The target is an acetyltransferase from Bacillaceae: MSLISSNRIILKNISGKDLDGLFRLYSDQEVMKFFGRTPAKSKQEVLEVIKQNIHMKEEGTGVRYAAYLKDKEDFVGIITLKRYNARNRRAEIDYIVSPEYQRKGLASEMLELFLEEVFREWNLERVSAYVFLENIPSWKLLEKFNFIREGILRHWTYVNGNFYDSYSYSLLSTEVK

The starting design is a 63-residue minibinder: SALDKIDYGGSLKAMMQIAELLIAGKLSEEEKQQVREMFESGELKVKNEATRIFAEVILKLLN

The site centres on a target helix where Leu47, Ile50 and Ile54 lie among polar and charged side chains, with the stretch from Ile14 to Leu19 alongside. The binder meets it with helices 1 and 3. No affinity measurements underlie what follows; structures and outcomes alike are predictions. Each step alters the parent sequence, meaning the best design so far.

The first step changes binder phenylalanine 54 to tyrosine in helix 3, where the ring rests against target Ile50, Lys51 and Ile54. Predicted affinity, with the parent sequence as reference, decreases sharply. No reliable pose emerges, perhaps because the added hydroxyl is costly to bury among nonpolar groups.

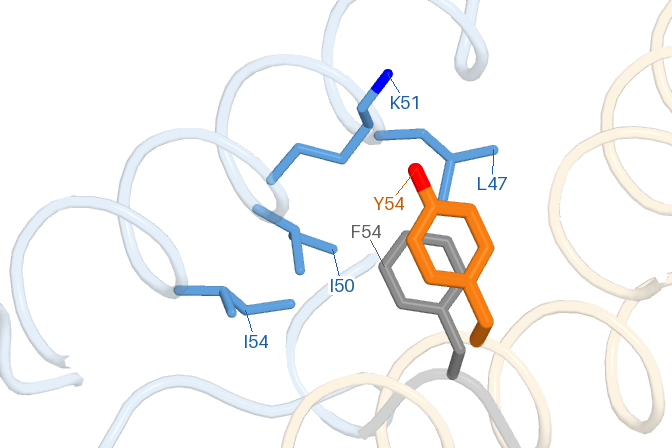
Phenylalanine 54 (gray) to tyrosine (orange), with target Leu47, Ile50, Lys51 and Ile54 in blue. These views use one predicted model apiece and draw its polar contacts as dashes; some don't hold up in repeat predictions, and the text doesn't count them.

In helix 1, glutamate 20 changes to tyrosine and isoleucine 23 to aspartate. Glu20 hydrogen-bonds to target Gln44, while Ile23 covers target Lys43, Gln44 and Leu47. Predicted affinity is much worsened, and the binder cannot be placed with confidence. A carboxylate beside Leu47 may be responsible, though either change could contribute.

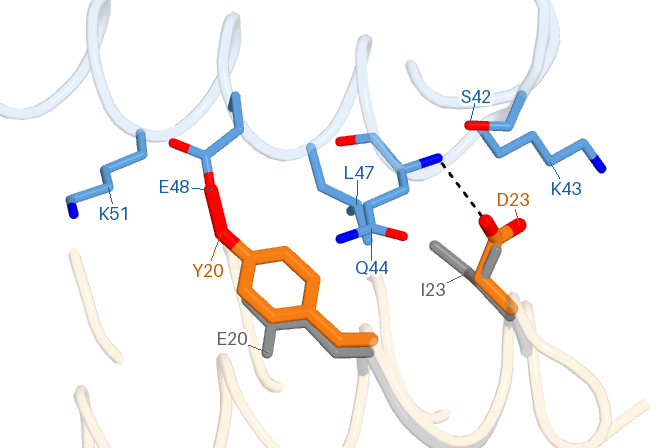
Glutamate 20 to tyrosine and isoleucine 23 to aspartate, near target Lys43, Gln44 and Leu47.

Next come leucine 59 to methionine and lysine 60 to glutamine, in helix 3. Leu59 has no lasting contact; Lys60 touches target Lys17 and Leu19 and forms a salt bridge with Asp20. Per the model, the pair probably enhances recognition, and both are carried forward. Gln60 keeps only the Lys17 contact, and Met59 gains none. The salt bridge seems dispensable, but the contacts do not explain the gain.

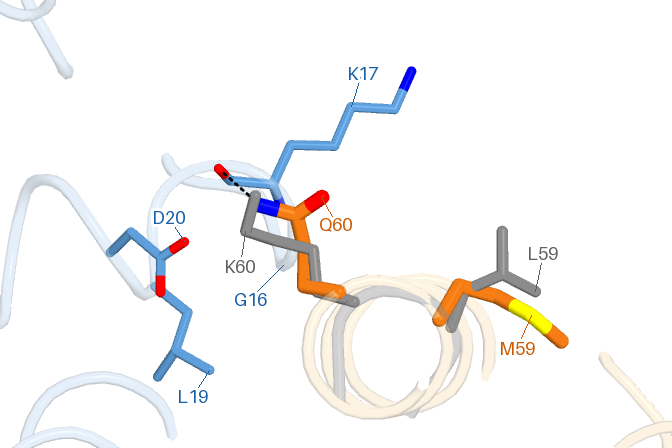
Leucine 59 to methionine and lysine 60 to glutamine, with target Lys17, Leu19 and Asp20.

Methionine 16 to valine alters a helix 1 residue lying against target Lys51. Computed affinity increases, and Val16 joins the parent sequence. Valine still reaches Lys51, possibly giving up less flexibility than methionine to do so.

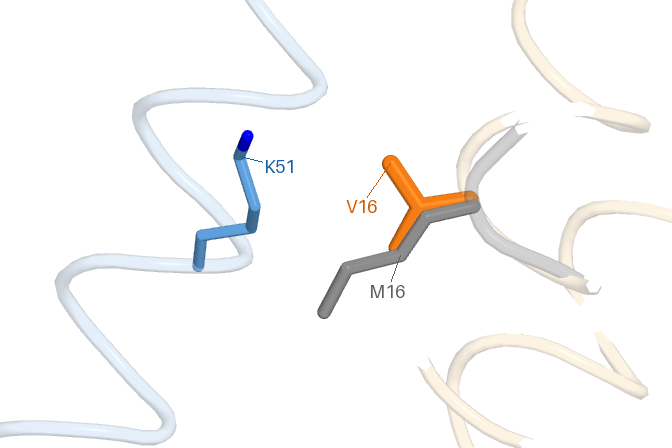
Methionine 16 to valine, beside target Lys51.

Alanine 50 to methionine is paired with isoleucine 53 to leucine. Both original residues meet target Ile54 from helix 3, and Ile53 also touches target Ser15. Expected affinity is far poorer. No dependable pose is found; methionine may be too bulky here, although its effect is not isolated.

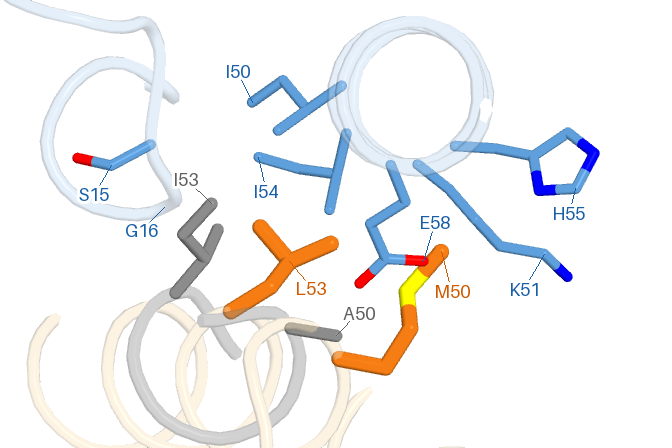
Alanine 50 to methionine and isoleucine 53 to leucine, near target Ser15 and Ile54.

The next changes are alanine 19 to tyrosine and glutamate 20 to aspartate, at helix 1 positions touching target Leu47 and Gln44, respectively. The model suggests severely impaired recognition. The binder's placement becomes uncertain, perhaps because the ring crowds Leu47 or the shorter acid suits Gln44 less well.

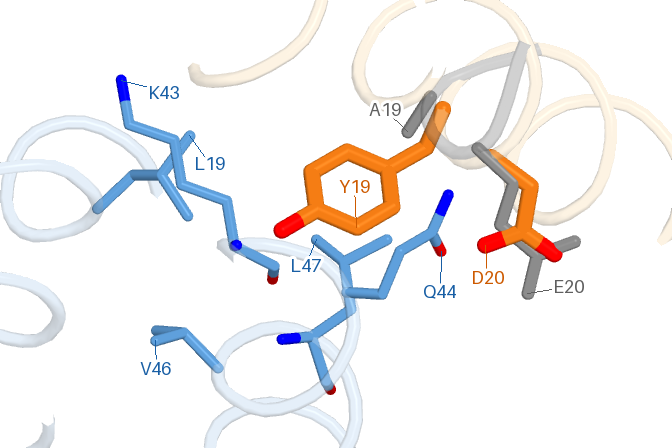
Alanine 19 to tyrosine and glutamate 20 to aspartate, overlaid on the earlier pose near target Gln44 and Leu47.

Valine 16 to leucine and alanine 50 to glutamine enlarge the residues facing target Lys51 and Ile54. Predicted affinity falls steeply relative to the parent sequence. Gln50 keeps Ile54 and hydrogen-bonds to target Glu58, but Leu16 only grazes Lys51, and binder Ile53 leaves target Ser15. The extra bulk may unseat the helices.

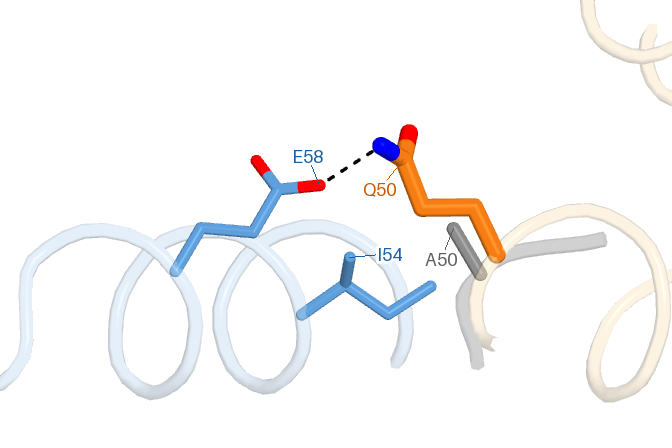
Alanine 50 to glutamine, with target Ile54 and Glu58.

Alanine 19 to leucine accompanies glutamate 49 to aspartate. Ala19 sits against target Leu47, and Glu49, in helix 3, forms a salt bridge with target Lys57. Modelled affinity is greatly worsened, and no pose is trustworthy. Crowding by leucine and the shorter reach of aspartate are both plausible causes.

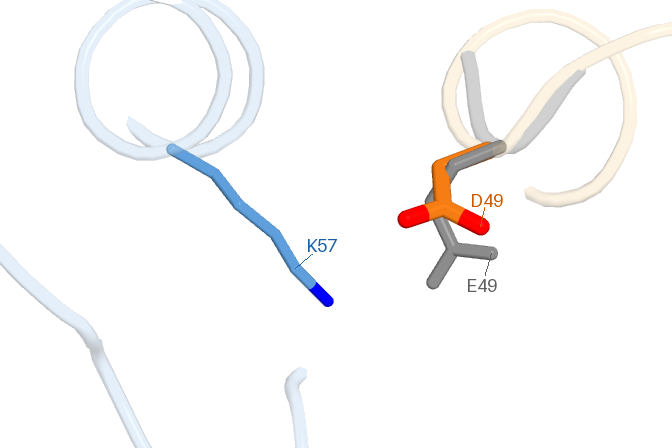
Glutamate 49 to aspartate, overlaid on the earlier pose beside target Lys57.

Alanine 19 to serine adds a hydroxyl beside target Leu47. Per the model, this probably leaves recognition intact, and the parent sequence keeps alanine. Serine preserves the contact, suggesting that a small side chain suffices even when polar.

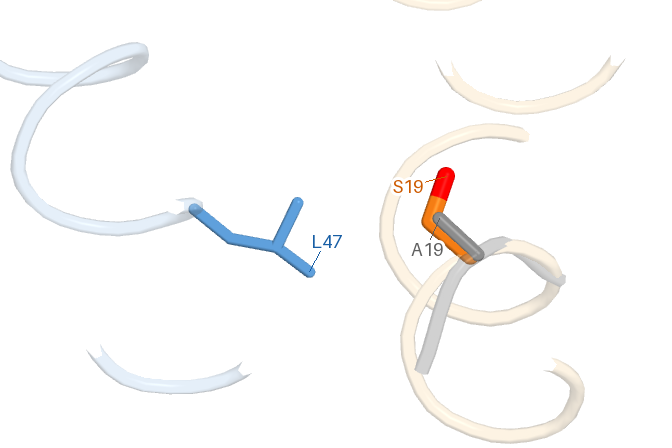
Alanine 19 to serine, beside target Leu47.

The following step makes two changes, isoleucine 23 to leucine and glutamate 56 to glutamine. Ile23 contacts target Lys43, Gln44 and Leu47, while Glu56, in helix 3, hydrogen-bonds to the backbone of target Gly16. Computed affinity decreases greatly. Both replacements keep those partners, so the contacts leave the loss unexplained; branching or charge may matter.

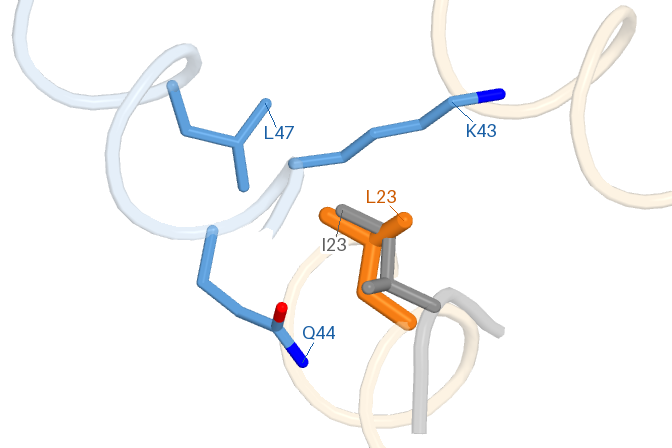
Isoleucine 23 to leucine, with target Lys43, Gln44 and Leu47.

Glutamate 20 to serine and isoleucine 23 to tyrosine alter two residues touching target Gln44, and remove a negative charge near target Glu48. Predicted affinity is much worse, with no convincing pose. Any relief of repulsion seems outweighed, whether by the bulky ring or by losing glutamate's contact.

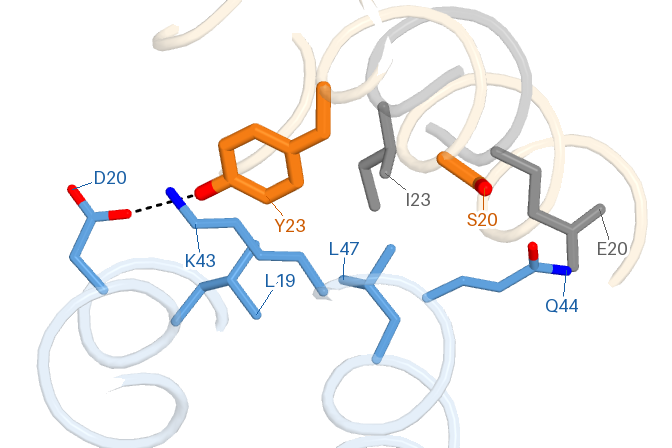
Glutamate 20 to serine and isoleucine 23 to tyrosine, near target Lys43, Gln44 and Leu47.

Leucine 61 to alanine shortens the helix 3 residue that meets target Leu19. According to the model, this probably impairs recognition severely. Ala61 makes no lasting contact, which suggests that leucine supplies an important hydrophobic anchor.

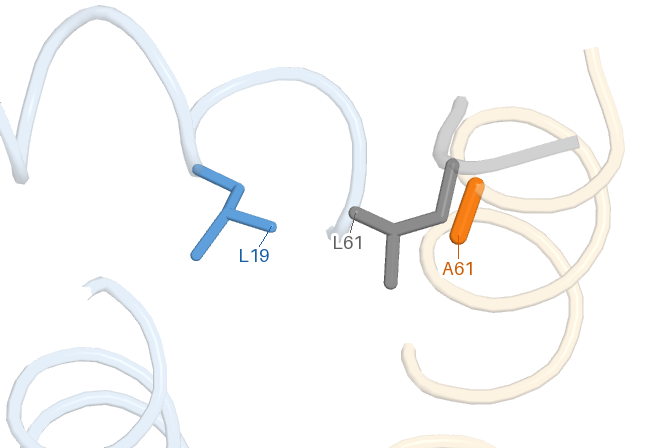
Leucine 61 to alanine, with target Leu19.

Alanine 50 to threonine places a branched side chain where a methyl group meets target Ile54. Expected affinity drops far below that of the parent sequence. Thr50 keeps Ile54 and hydrogen-bonds to target Glu58, but the interface shifts. Binder Phe54 trades target Ile50 for Leu47, binder Glu56 gains target Lys17, and binder Val16 and Glu20 lose their packing against target Lys51 and Gln44. Even modest bulk here apparently disturbs the fit.

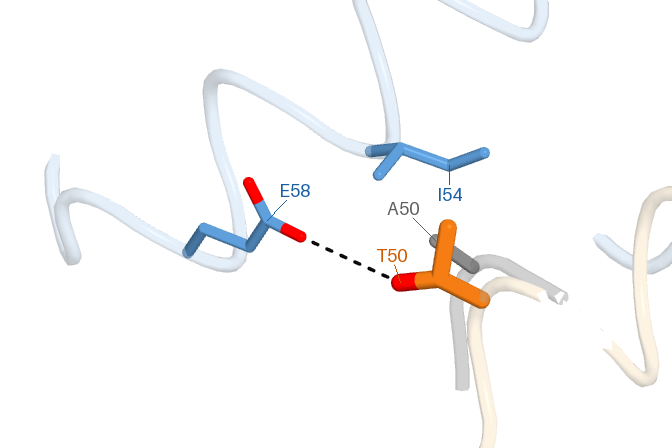
Alanine 50 to threonine, with target Ile54 and Glu58.

Alanine 50 to isoleucine and isoleucine 53 to tyrosine enlarge two residues that touch target Ile54. Modelled affinity is sharply worsened, and the pose is uncertain. Crowding would agree with the other changes at position 50, though tyrosine may also contribute.

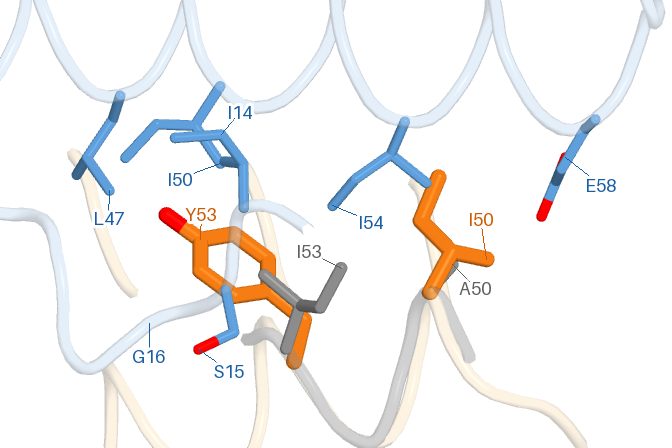
Alanine 50 to isoleucine and isoleucine 53 to tyrosine, near target Ser15, Ile50 and Ile54.

Phenylalanine 54 to methionine replaces the ring lying against target Ile50, Lys51 and Ile54. Per the model, this probably enhances recognition, and the change is kept. Met54 touches target Leu47 and Ile54, and binder Val57 now reaches target Ile50, although binder Glu20 and Ala50 stop packing against target Gln44 and Ile54. A flexible nonpolar chain may fit this surface better than either aromatic ring.

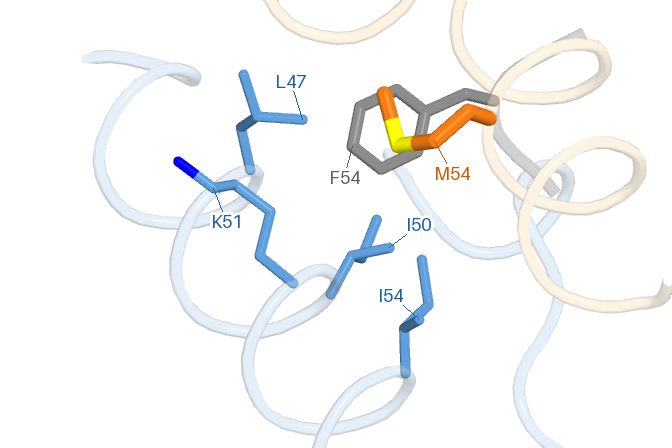
Phenylalanine 54 to methionine, among target Leu47, Ile50, Lys51 and Ile54.

Leucine 12 to tyrosine, in helix 1, and isoleucine 58 to valine, in helix 3, replace residues with no persistent target contact. Predicted affinity increases, and both enter the parent sequence. Tyr12 reaches target Ile54, while Val58 gains no partner. The added packing is a plausible cause, but the two changes are not separated.

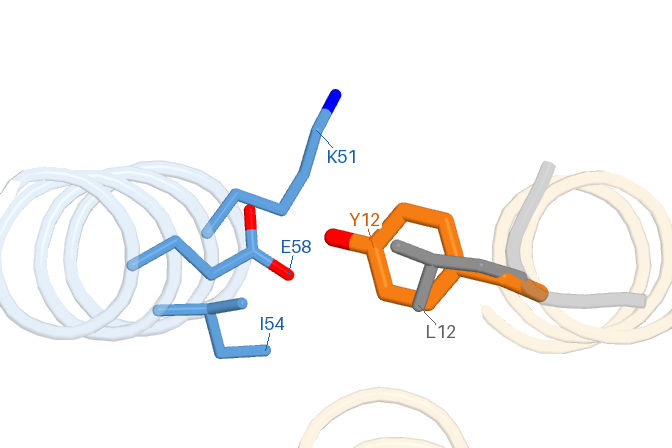
Leucine 12 to tyrosine, with target Lys51, Ile54 and Glu58.

Alanine 19 to leucine and leucine 61 to valine enlarge the residue facing target Leu47 and shorten the one facing target Leu19. Computed affinity is much worsened, so the parent sequence stands. No reliable pose emerges; earlier steps suggest both crowding at binder position 19 and insufficient reach at 61.

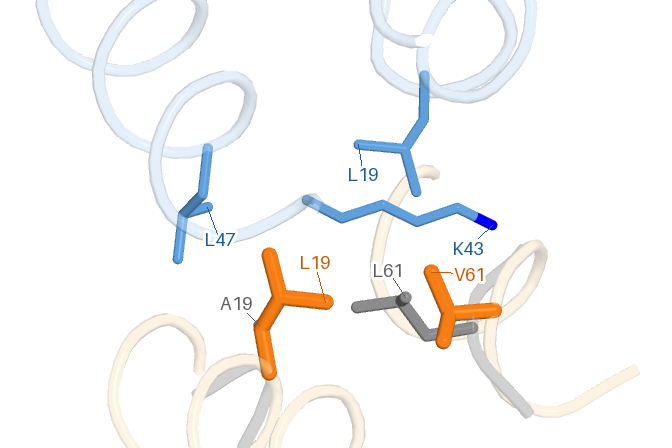
Alanine 19 to leucine and leucine 61 to valine, overlaid on the earlier pose near target Leu19, Lys43 and Leu47.

The best design, predicted to bind far better than the start, carries Tyr12, Val16, Met54, Val58, Met59 and Gln60: SALDKIDYGGSYKAMVQIAELLIAGKLSEEEKQQVREMFESGELKVKNEATRIMAEVVMQLLN

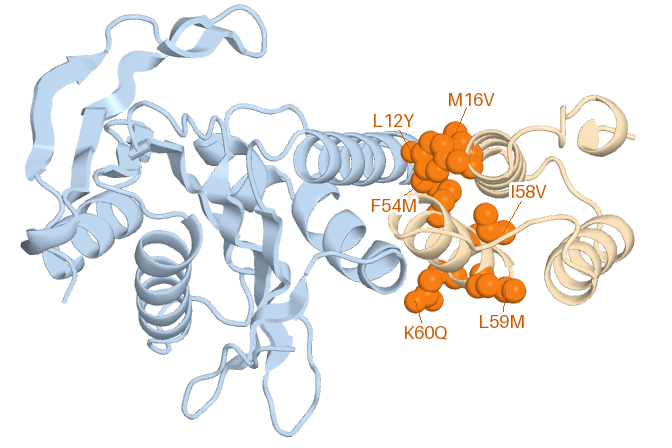
The final complex, with the target pale blue, the binder pale orange and the changed side chains as orange spheres.

For this target, the predictions favor a closely fitted nonpolar centre. Target Leu47 takes a small residue at binder position 19, isoleucine at 23 and flexible methionine at 54. Binder Tyr12 and Ile53 cover target Ile54, while compact valines at 16 and 57 meet target Lys51 and Ile50. Position 61 appears to need leucine's length to reach target Leu19.

Around this centre, the favored design keeps polar contacts: binder Glu49 pairs with target Lys57, binder Glu20 hydrogen-bonds to target Gln44, and binder Glu56 and Gln60 bond to the target backbone at Gly16 and Lys17.

The predictions disfavor tyrosine at binder position 54, a shortened residue at 61 and enlargement of Ala50, even when that adds a hydrogen bond. Bulk at 19 and replacements at 20, 23, 49, 53 and 56 also fare badly, though that evidence comes only from paired changes.